Interviewer: A histidine sits among glutamates on a helical face of our target, a YubB ferredoxin-like domain-containing protein from Alphaproteobacteria. A 68-residue minibinder is modelled against that face.

The target sequence is: MADRVSASITIGGTLSRSLLPDLAALIEAEGLSTEWDGEPFTPAQFPDNAPLELMAHEVAWGRFEALEHWCVEHGLAFTRWSGAYPGQWGAERAVFTGAGEVQCYAADEDDYLLIGRCTAERLGSYAAILAHFAAGDFAVPPLSLTS

The starting binder is: NSSYYLSEEYLYRAYFDLLFRAGLRLKKKYGNMSGEEIRQAVLEILEKYKNGTFAQMLEALKQKFKSR

This is the structural model for those sequences.
């Protein structure tokens, strides 16, 4: 059995309506809900010009691999939080701004970003630390559908 | 490009895992396919729809359960 933790993902940006069925299928297959312990997601729950917030318990490795990869392929911004698996990994926030690479940040169980002493020393200045937090605190834009 | 091929292999594995897990949930609902039958169905679906969408793959999986 894979190690499993709670995780959430917030998705936004511009998406062609023709791709909406594929996104909905990925969300369904991952068993995601719009609330902790909620009912399975249905397409009627796609927001009108707001970020799409989704979550699940018992997520393998705390990652939605297929969904996250699909978002990267289509330039769809997201943040994903995953809880710690004690002894193996700490809580994490992954950030994809819509372009470039996914960047990961240490977090706590409430999805507040953290840095340890080693990271603070590597960044080397207060300005760099503030930039690190600014990047990790990326706000996912509203999900907007185009024809 | 070599990075594109690595992405395809990664996506194939991620889709297999996701479809198989979805199949196990469908098994709880319908109860008419063994884990091995689900695995074989997922492999068949991945090959048949390799140039298609995930939505097509998931629907094909659901039809395997509904047709039994």
């Amino acid at each position: 059995m894979a190690d499993r933790v709670s995780a959430s993902i917030t998705i936004g940006g511009t998406l062609s309506r023709s791709l909406l069925p594929d996104l909905a299928a990925l969300i369904e297959a991952e068993g995601l809900s719009t609330e902790w312990d909620g009912e399975p997601f249905t397409p009627a729950q796609f927001p009108d010009n707001a970020p799409l917030e989704l979550m699940a318990h018992e997520v393998a490795w705390g990652r939605f691999e297929a969904l996250e990869h699909w978002c990267v392929e289509h330039g769809l911004a997201f943040t994903r939080w995953s809880g710690a698996y004690p002894g193996q990994w700490g809580a994490e926030r992954a950030v994809f701004t819509g372009a470039g690479e996914v960047q990961c940040y240490a977090a706590d169980e409430d999805d507040y970003l953290l840095i340890g002493r080693c990271t603070a020393e590597r960044l080397g200045s207060y300005a760099a630390i503030l930039a690190h937090f600014a990047a990790g605190d990326f706000a996912v834009p509203p999900l907007s559908l185009t024809s | 490009n070599s990075s594109y091929y690595l992405s395809e292999e990664y996506l194939y594995r991620a889709y297999f895992d996701l479809l198989f897990r979805a199949g196990l949930r469908l098994k709880k609902k319908y109860g008419n396919m063994s884990g091995e039958e689900i695995r074989q169905a997922v492999l068949e679906i991945l090959e048949k729809y390799k140039n298609g969408t995930f939505a097509q793959m998931l629907e094909a999986l659901k039809q395997k359960f509904k047709s039994r």

How do they meet?

Designer: Every structure and binding outcome here is computed, not measured. The binder's first helix lies against that histidine, target H69, and against target E65, A66, A29 and E30. Its third helix covers the target's stretch from P21 to A29. Each candidate is compared with the baseline, the best design so far.

Interviewer: What happens with A55T and L58I, in the binder's third helix?

Designer: The pair is predicted to impair binding severely. In the baseline, A55 rests against target P21 and hydrogen-bonds through its backbone to target D22, while L58 covers target A25 and E28. The candidate cannot be placed reliably. Both new side chains branch at the beta carbon, which may strain the helix, but their effects cannot be separated.

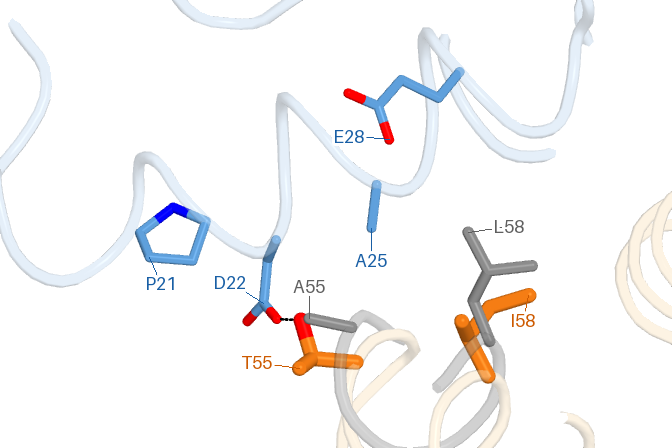
A55T and L58I near target P21, D22, A25 and E28, with old side chains gray, new ones orange and target residues blue. The close-ups each come from a single predicted structure, whose polar contacts are dashed; the text counts only contacts that most of the models share.

Interviewer: And K62Y, further along that helix?

Designer: It is a far poorer predicted binder. Lysine forms a salt bridge with target E28. Tyrosine still touches and hydrogen-bonds to that glutamate, but has no charge to offer, and binder L58 loses its own contact there. The charge pair probably matters.

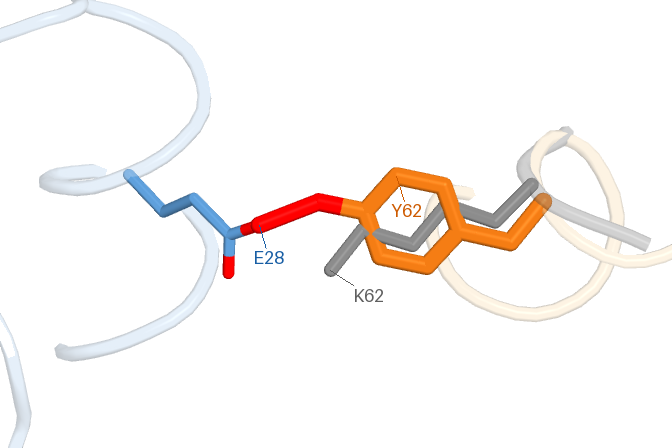
K62Y beside target E28.

Interviewer: What about R25Y, in the first helix?

Designer: Expected affinity drops sharply. The arginine donates a hydrogen bond to the backbone of target A29, and with tyrosine no dependable arrangement emerges. A rigid ring may be unable to reproduce that reach.

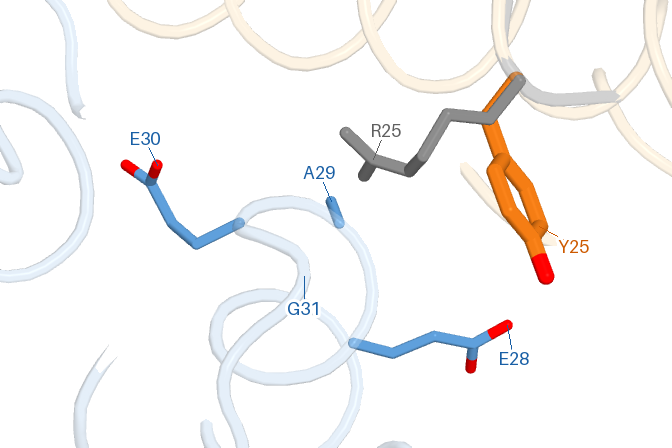
R25Y laid onto the baseline pose, with target E28, A29, E30 and G31.

Interviewer: Suppose Y10K comes with R25L.

Designer: That is predicted to impair binding greatly. The replacements remove a ring lying against target H69 and the donor to target A29, and the binder's position becomes uncertain. Leucine's side chain cannot hydrogen-bond, though either change could contribute.

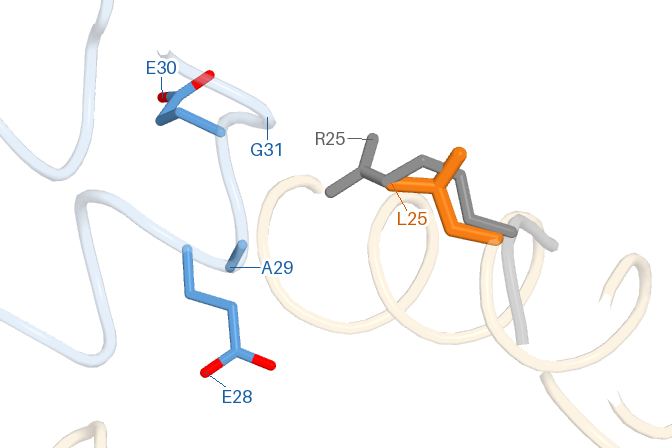
R25L laid onto the baseline pose, with target E28, A29, E30 and G31.

Interviewer: How does R25K fare?

Designer: It is expected to reduce affinity steeply. Lysine keeps the charge but only grazes target A29 and G31, without the backbone hydrogen bond. Binder A55 also leaves target P21, and binder D17 approaches the like-charged target E65. Positive charge alone seems insufficient here, so arginine's longer reach and guanidinium group are probably what count.

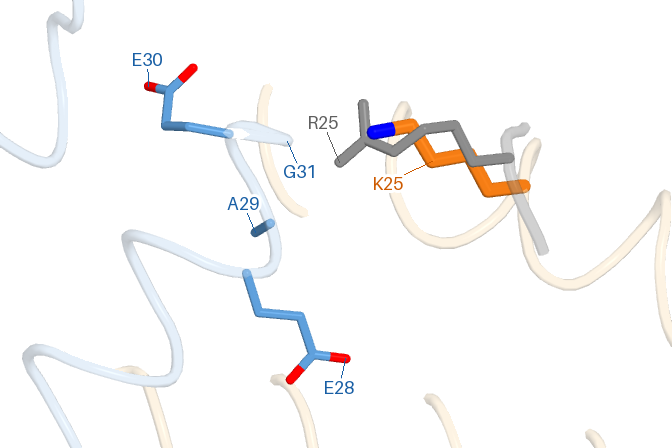
R25K near target E28, A29, E30 and G31.

Interviewer: What of L18H with A55M?

Designer: This candidate is a much poorer predicted binder. L18, in the first helix, lies against target A29 and E30, and A55 against target P21. With both replaced, there is no trustworthy model of the complex, so contacts cannot say which is responsible.

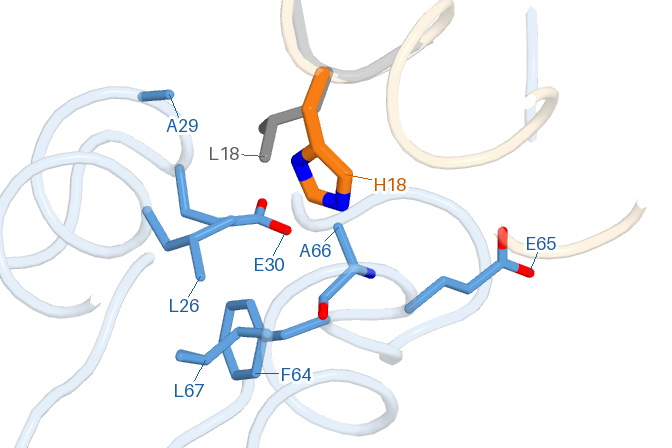
L18H laid onto the baseline pose, among target residues including L26, A29, E30 and A66.

Interviewer: And A55V alone?

Designer: Predicted binding suffers heavily. Alanine fits beside target P21 and D22, whereas the valine candidate finds no convincing placement. Valine is beta-branched like threonine, which suggests that bulk right beside the backbone is unwelcome here.

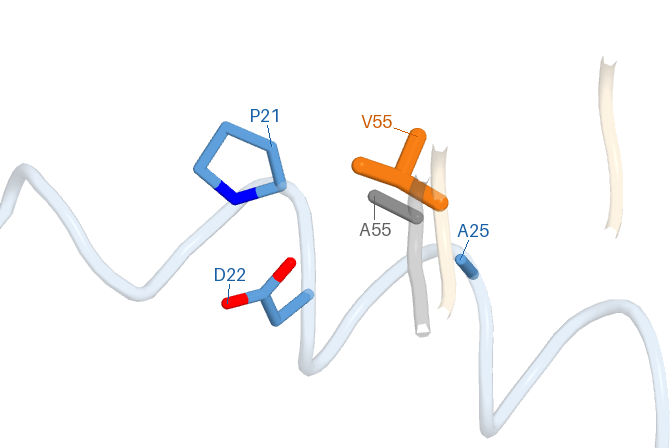
A55V near target P21, D22 and A25.

Interviewer: What does A55G do?

Designer: It is expected to reduce affinity, though less drastically. The backbone hydrogen bond to target D22 survives, but the contact with target P21 disappears with the methyl group. Glycine may also loosen the helix.

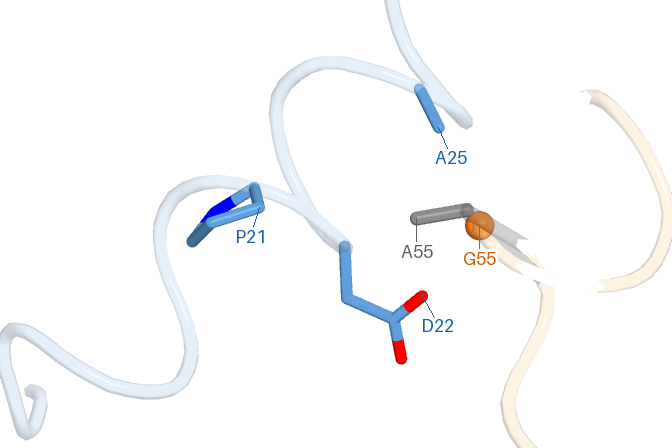
A55G near target P21, D22 and A25.

Interviewer: How about L18P with R25E?

Designer: Together they are predicted to impair binding badly, and the complex has no reliable geometry. Proline probably disrupts the helix where leucine meets target A29 and E30. Glutamate cannot donate arginine's hydrogen bond and brings negative charge to an acidic patch. Either could be enough.

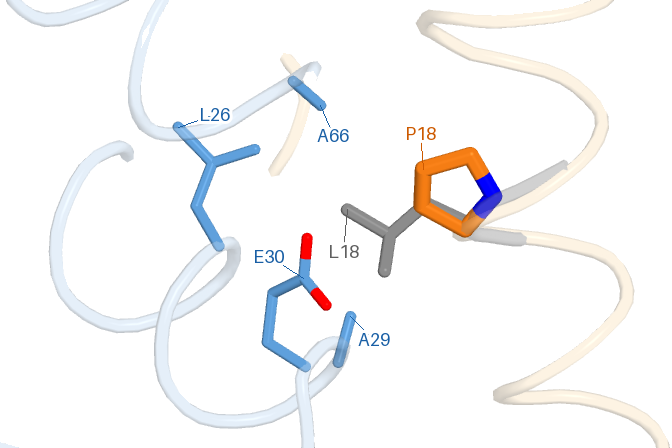
L18P laid onto the baseline pose, with target L26, A29, E30 and A66.

Interviewer: And L18A?

Designer: That is predicted to improve binding, and it becomes the baseline. Alanine gives up leucine's packing against target A29 and E30, only brushing target A29 and A66. Elsewhere, binder R13 gains a salt bridge with target E65, although binder D17 also nears that acid. The smaller side chain may let the helix settle more comfortably.

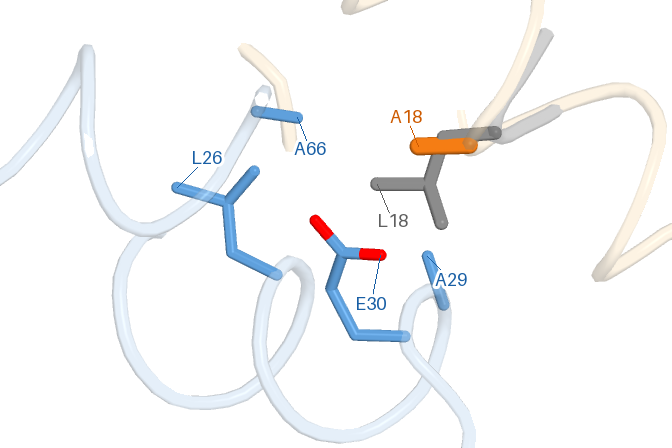
L18A near target L26, A29, E30 and A66.

Interviewer: What happens with G35E, in the second helix?

Designer: It is expected to enhance affinity, so it joins L18A in the baseline. Neither residue has a lasting contact with the target. Binder Y10 gains a hydrogen bond to target E65, while binder Y5 loses contacts with target E68, H69 and V102. Those shifts do not explain the gain, but replacing glycine might steady the helix.

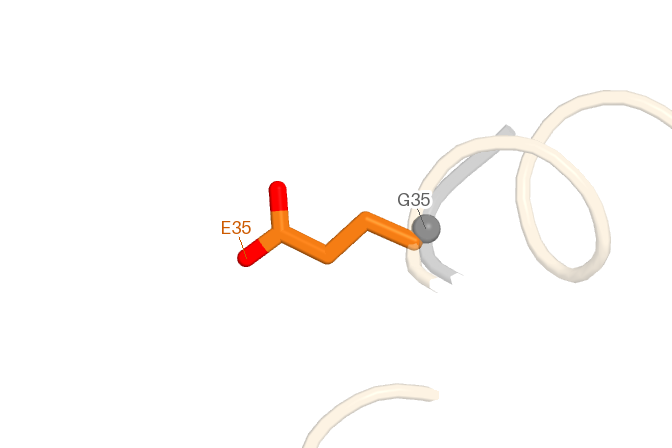
G35E, with no target residue close enough to draw.

Interviewer: What about Y10R and L11K, in the first helix?

Designer: They make a better predicted binder, and both are carried forward. K11 keeps leucine's contact with target H69 and adds a salt bridge to target E73. R10 loses tyrosine's hydrogen bond to target E65 and merely skims the histidine. Binder Y4 and Y5 gain hydrogen bonds to target E65 and E68 respectively, and binder D17 no longer crowds target E65. Lysine looks well suited, with a hydrocarbon stem for the ring and a charged tip for the acid, but neither replacement is seen alone.

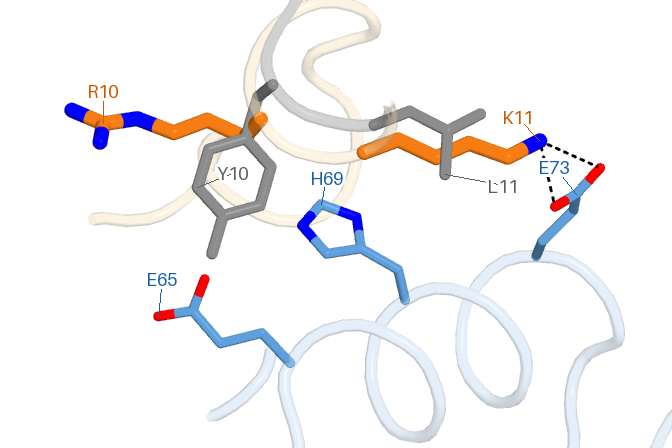
Y10R and L11K near target E65, H69 and E73.

Interviewer: How does A55L compare?

Designer: Predicted binding is essentially unchanged, so alanine stays. Leucine keeps the contacts with target P21 and D22 and also reaches target A25. Size itself seems acceptable, which fits beta-branching being valine's problem, although the baseline now differs too.

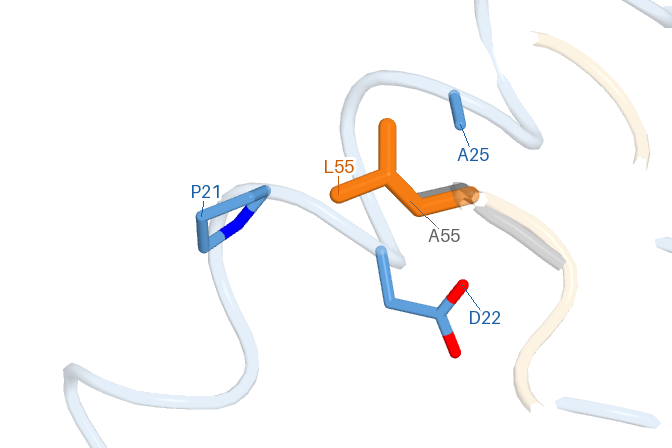
A55L near target P21, D22 and A25.

Interviewer: And S2T, in the binder's N-terminal loop?

Designer: Expected affinity holds about level, and serine remains. Both residues touch target E101. Threonine adds a hydrogen bond to its backbone, which may be worth little in a flexible loop.

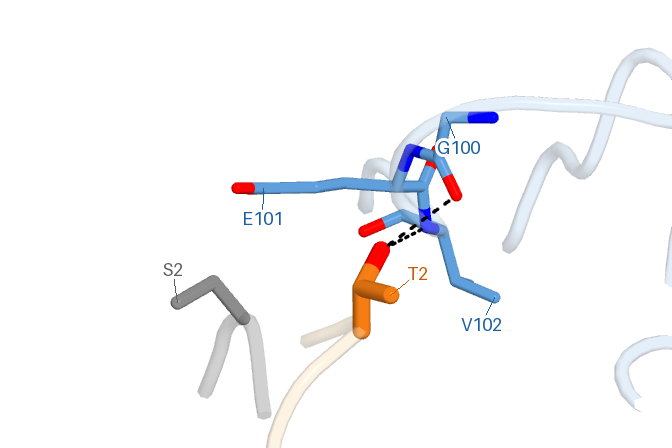
S2T near target G100, E101 and V102.

Interviewer: What does R10T do?

Designer: It makes no appreciable difference to predicted binding and is not kept. Threonine hydrogen-bonds to target H69, which arginine hardly reaches. The baseline apparently does not depend on a positive charge at this position.

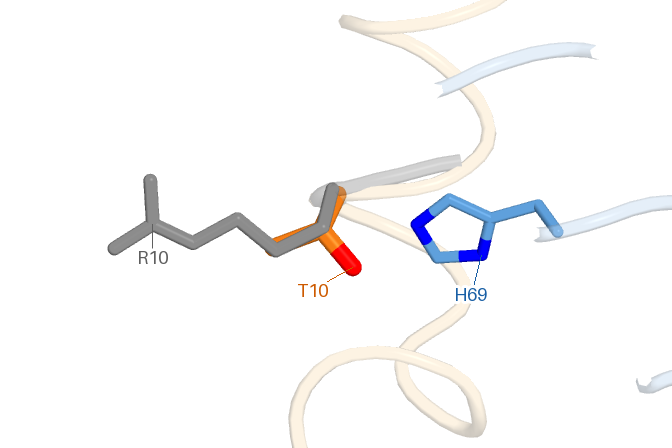
R10T beside target H69.

Interviewer: What about L58P?

Designer: It is expected to reduce affinity greatly. Proline still meets target A25 but loses leucine's contact with target E28. The whole binder shifts, and its Y4 and Y5 lose their hydrogen bonds to target E65 and E68. A distorted third helix could plausibly unsettle even that distant end of the interface.

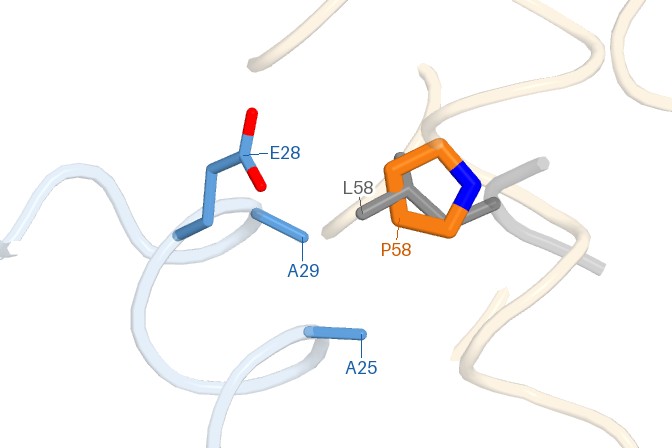
L58P near target A25, E28 and A29.

Interviewer: And S7H with A14H?

Designer: The result is a poorer predicted binder. In the loop, H7 loses serine's faint contact with target H69. In the first helix, A14 sits against target E65 and A66, whereas H14 meets target E65 and H69 and hydrogen-bonds to the former. Binder Y4 and Y5 lose their hydrogen bonds to the target's glutamates, and binder D17 nears target E65 again. Crowding at position 14 is one possible cause, though the two replacements are not separated.

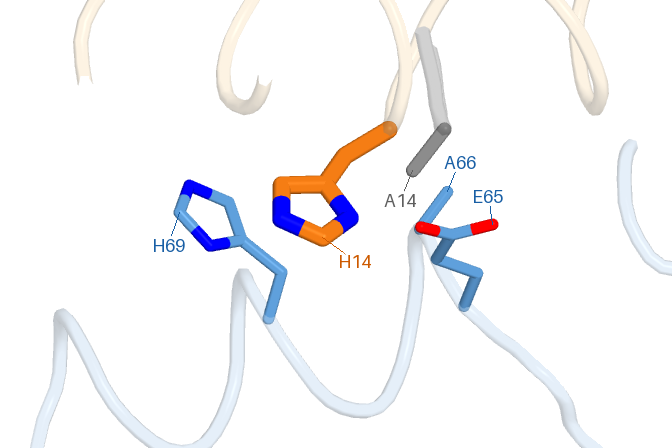
A14H near target E65, A66 and H69.

Interviewer: How do Y12L and K64I fare?

Designer: Predicted affinity stays about the same, and so the baseline stands. These positions, in the first and third helices, make no persistent target contact before or after, which probably explains the tolerance.

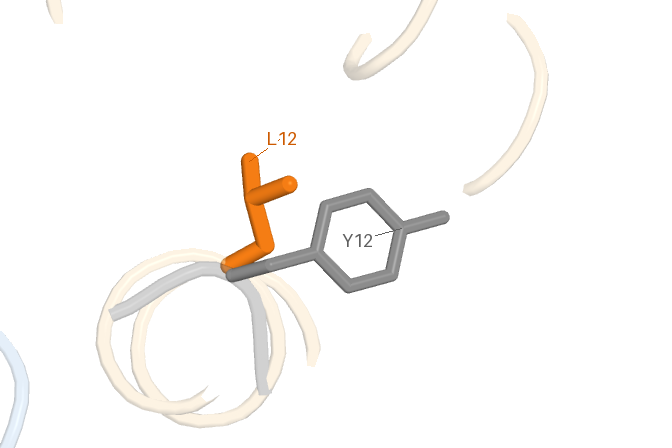
Y12L, with no target residue close enough to draw.

Interviewer: What happens with Y4E and A55Y?

Designer: This is a comparable predicted binder, and neither replacement is kept. E4 trades tyrosine's contacts with target E65 for a salt bridge to target R63. Y55 spreads over target P21, D22 and A25 while retaining the backbone hydrogen bond, and binder S2 gains a hydrogen bond to the backbone of target V102. The changes may each be neutral, or they may cancel.

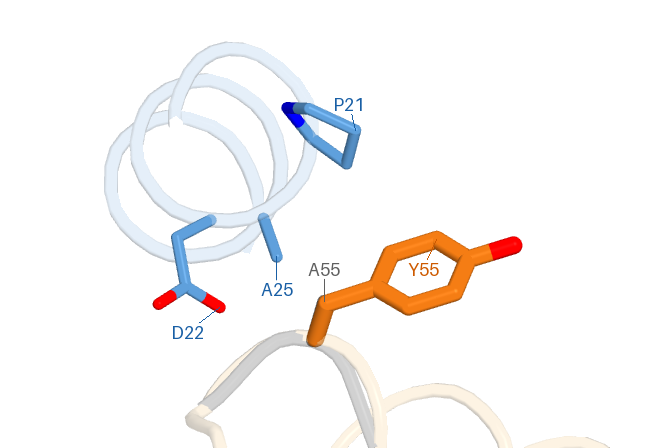
A55Y near target P21, D22 and A25.

Interviewer: Which design comes out best overall?

Designer: The one carrying Y10R, L11K, L18A and G35E. It is a far better predicted binder than the start, with a confidently modelled interface.

Its sequence is: NSSYYLSEERKYRAYFDALFRAGLRLKKKYGNMSEEEIRQAVLEILEKYKNGTFAQMLEALKQKFKSR

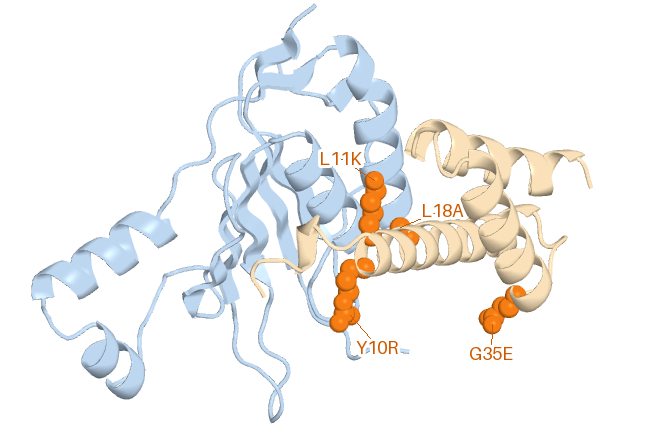
The final complex, with the target pale blue, the binder pale orange and side chains that differ from the start as orange spheres.

Interviewer: So what does this target want from a binder?

Designer: The predictions favor a nonpolar center edged with positive charge. Binder F54 covers target A25, L26 and A29, with binder L58 and A22 packing alongside, while binder A14 and Y15 meet target A66. Around them, binder K11, R21 and K62 pair with target E73, E30 and E28 respectively, and binder R25 hydrogen-bonds to the backbone of target E28 and A29. In the loop, binder Y4 engages target E65, and binder Y5 lies against target E68, H69, V72 and V102. Several of these, including binder F54 and R21, are never varied, so their roles rest on modelled contacts alone.

On the binder, the comparisons favor arginine at 25, lysine at 62, alanine at 18 and probably 14, and glutamate over glycine at 35, away from the interface. Position 55 accepts alanine, leucine or, in one paired candidate, tyrosine. The predictions argue against glycine or beta-branching at 55, proline in the contacting helices, and exchanging the salt bridge at 62 for a neutral hydrogen bond.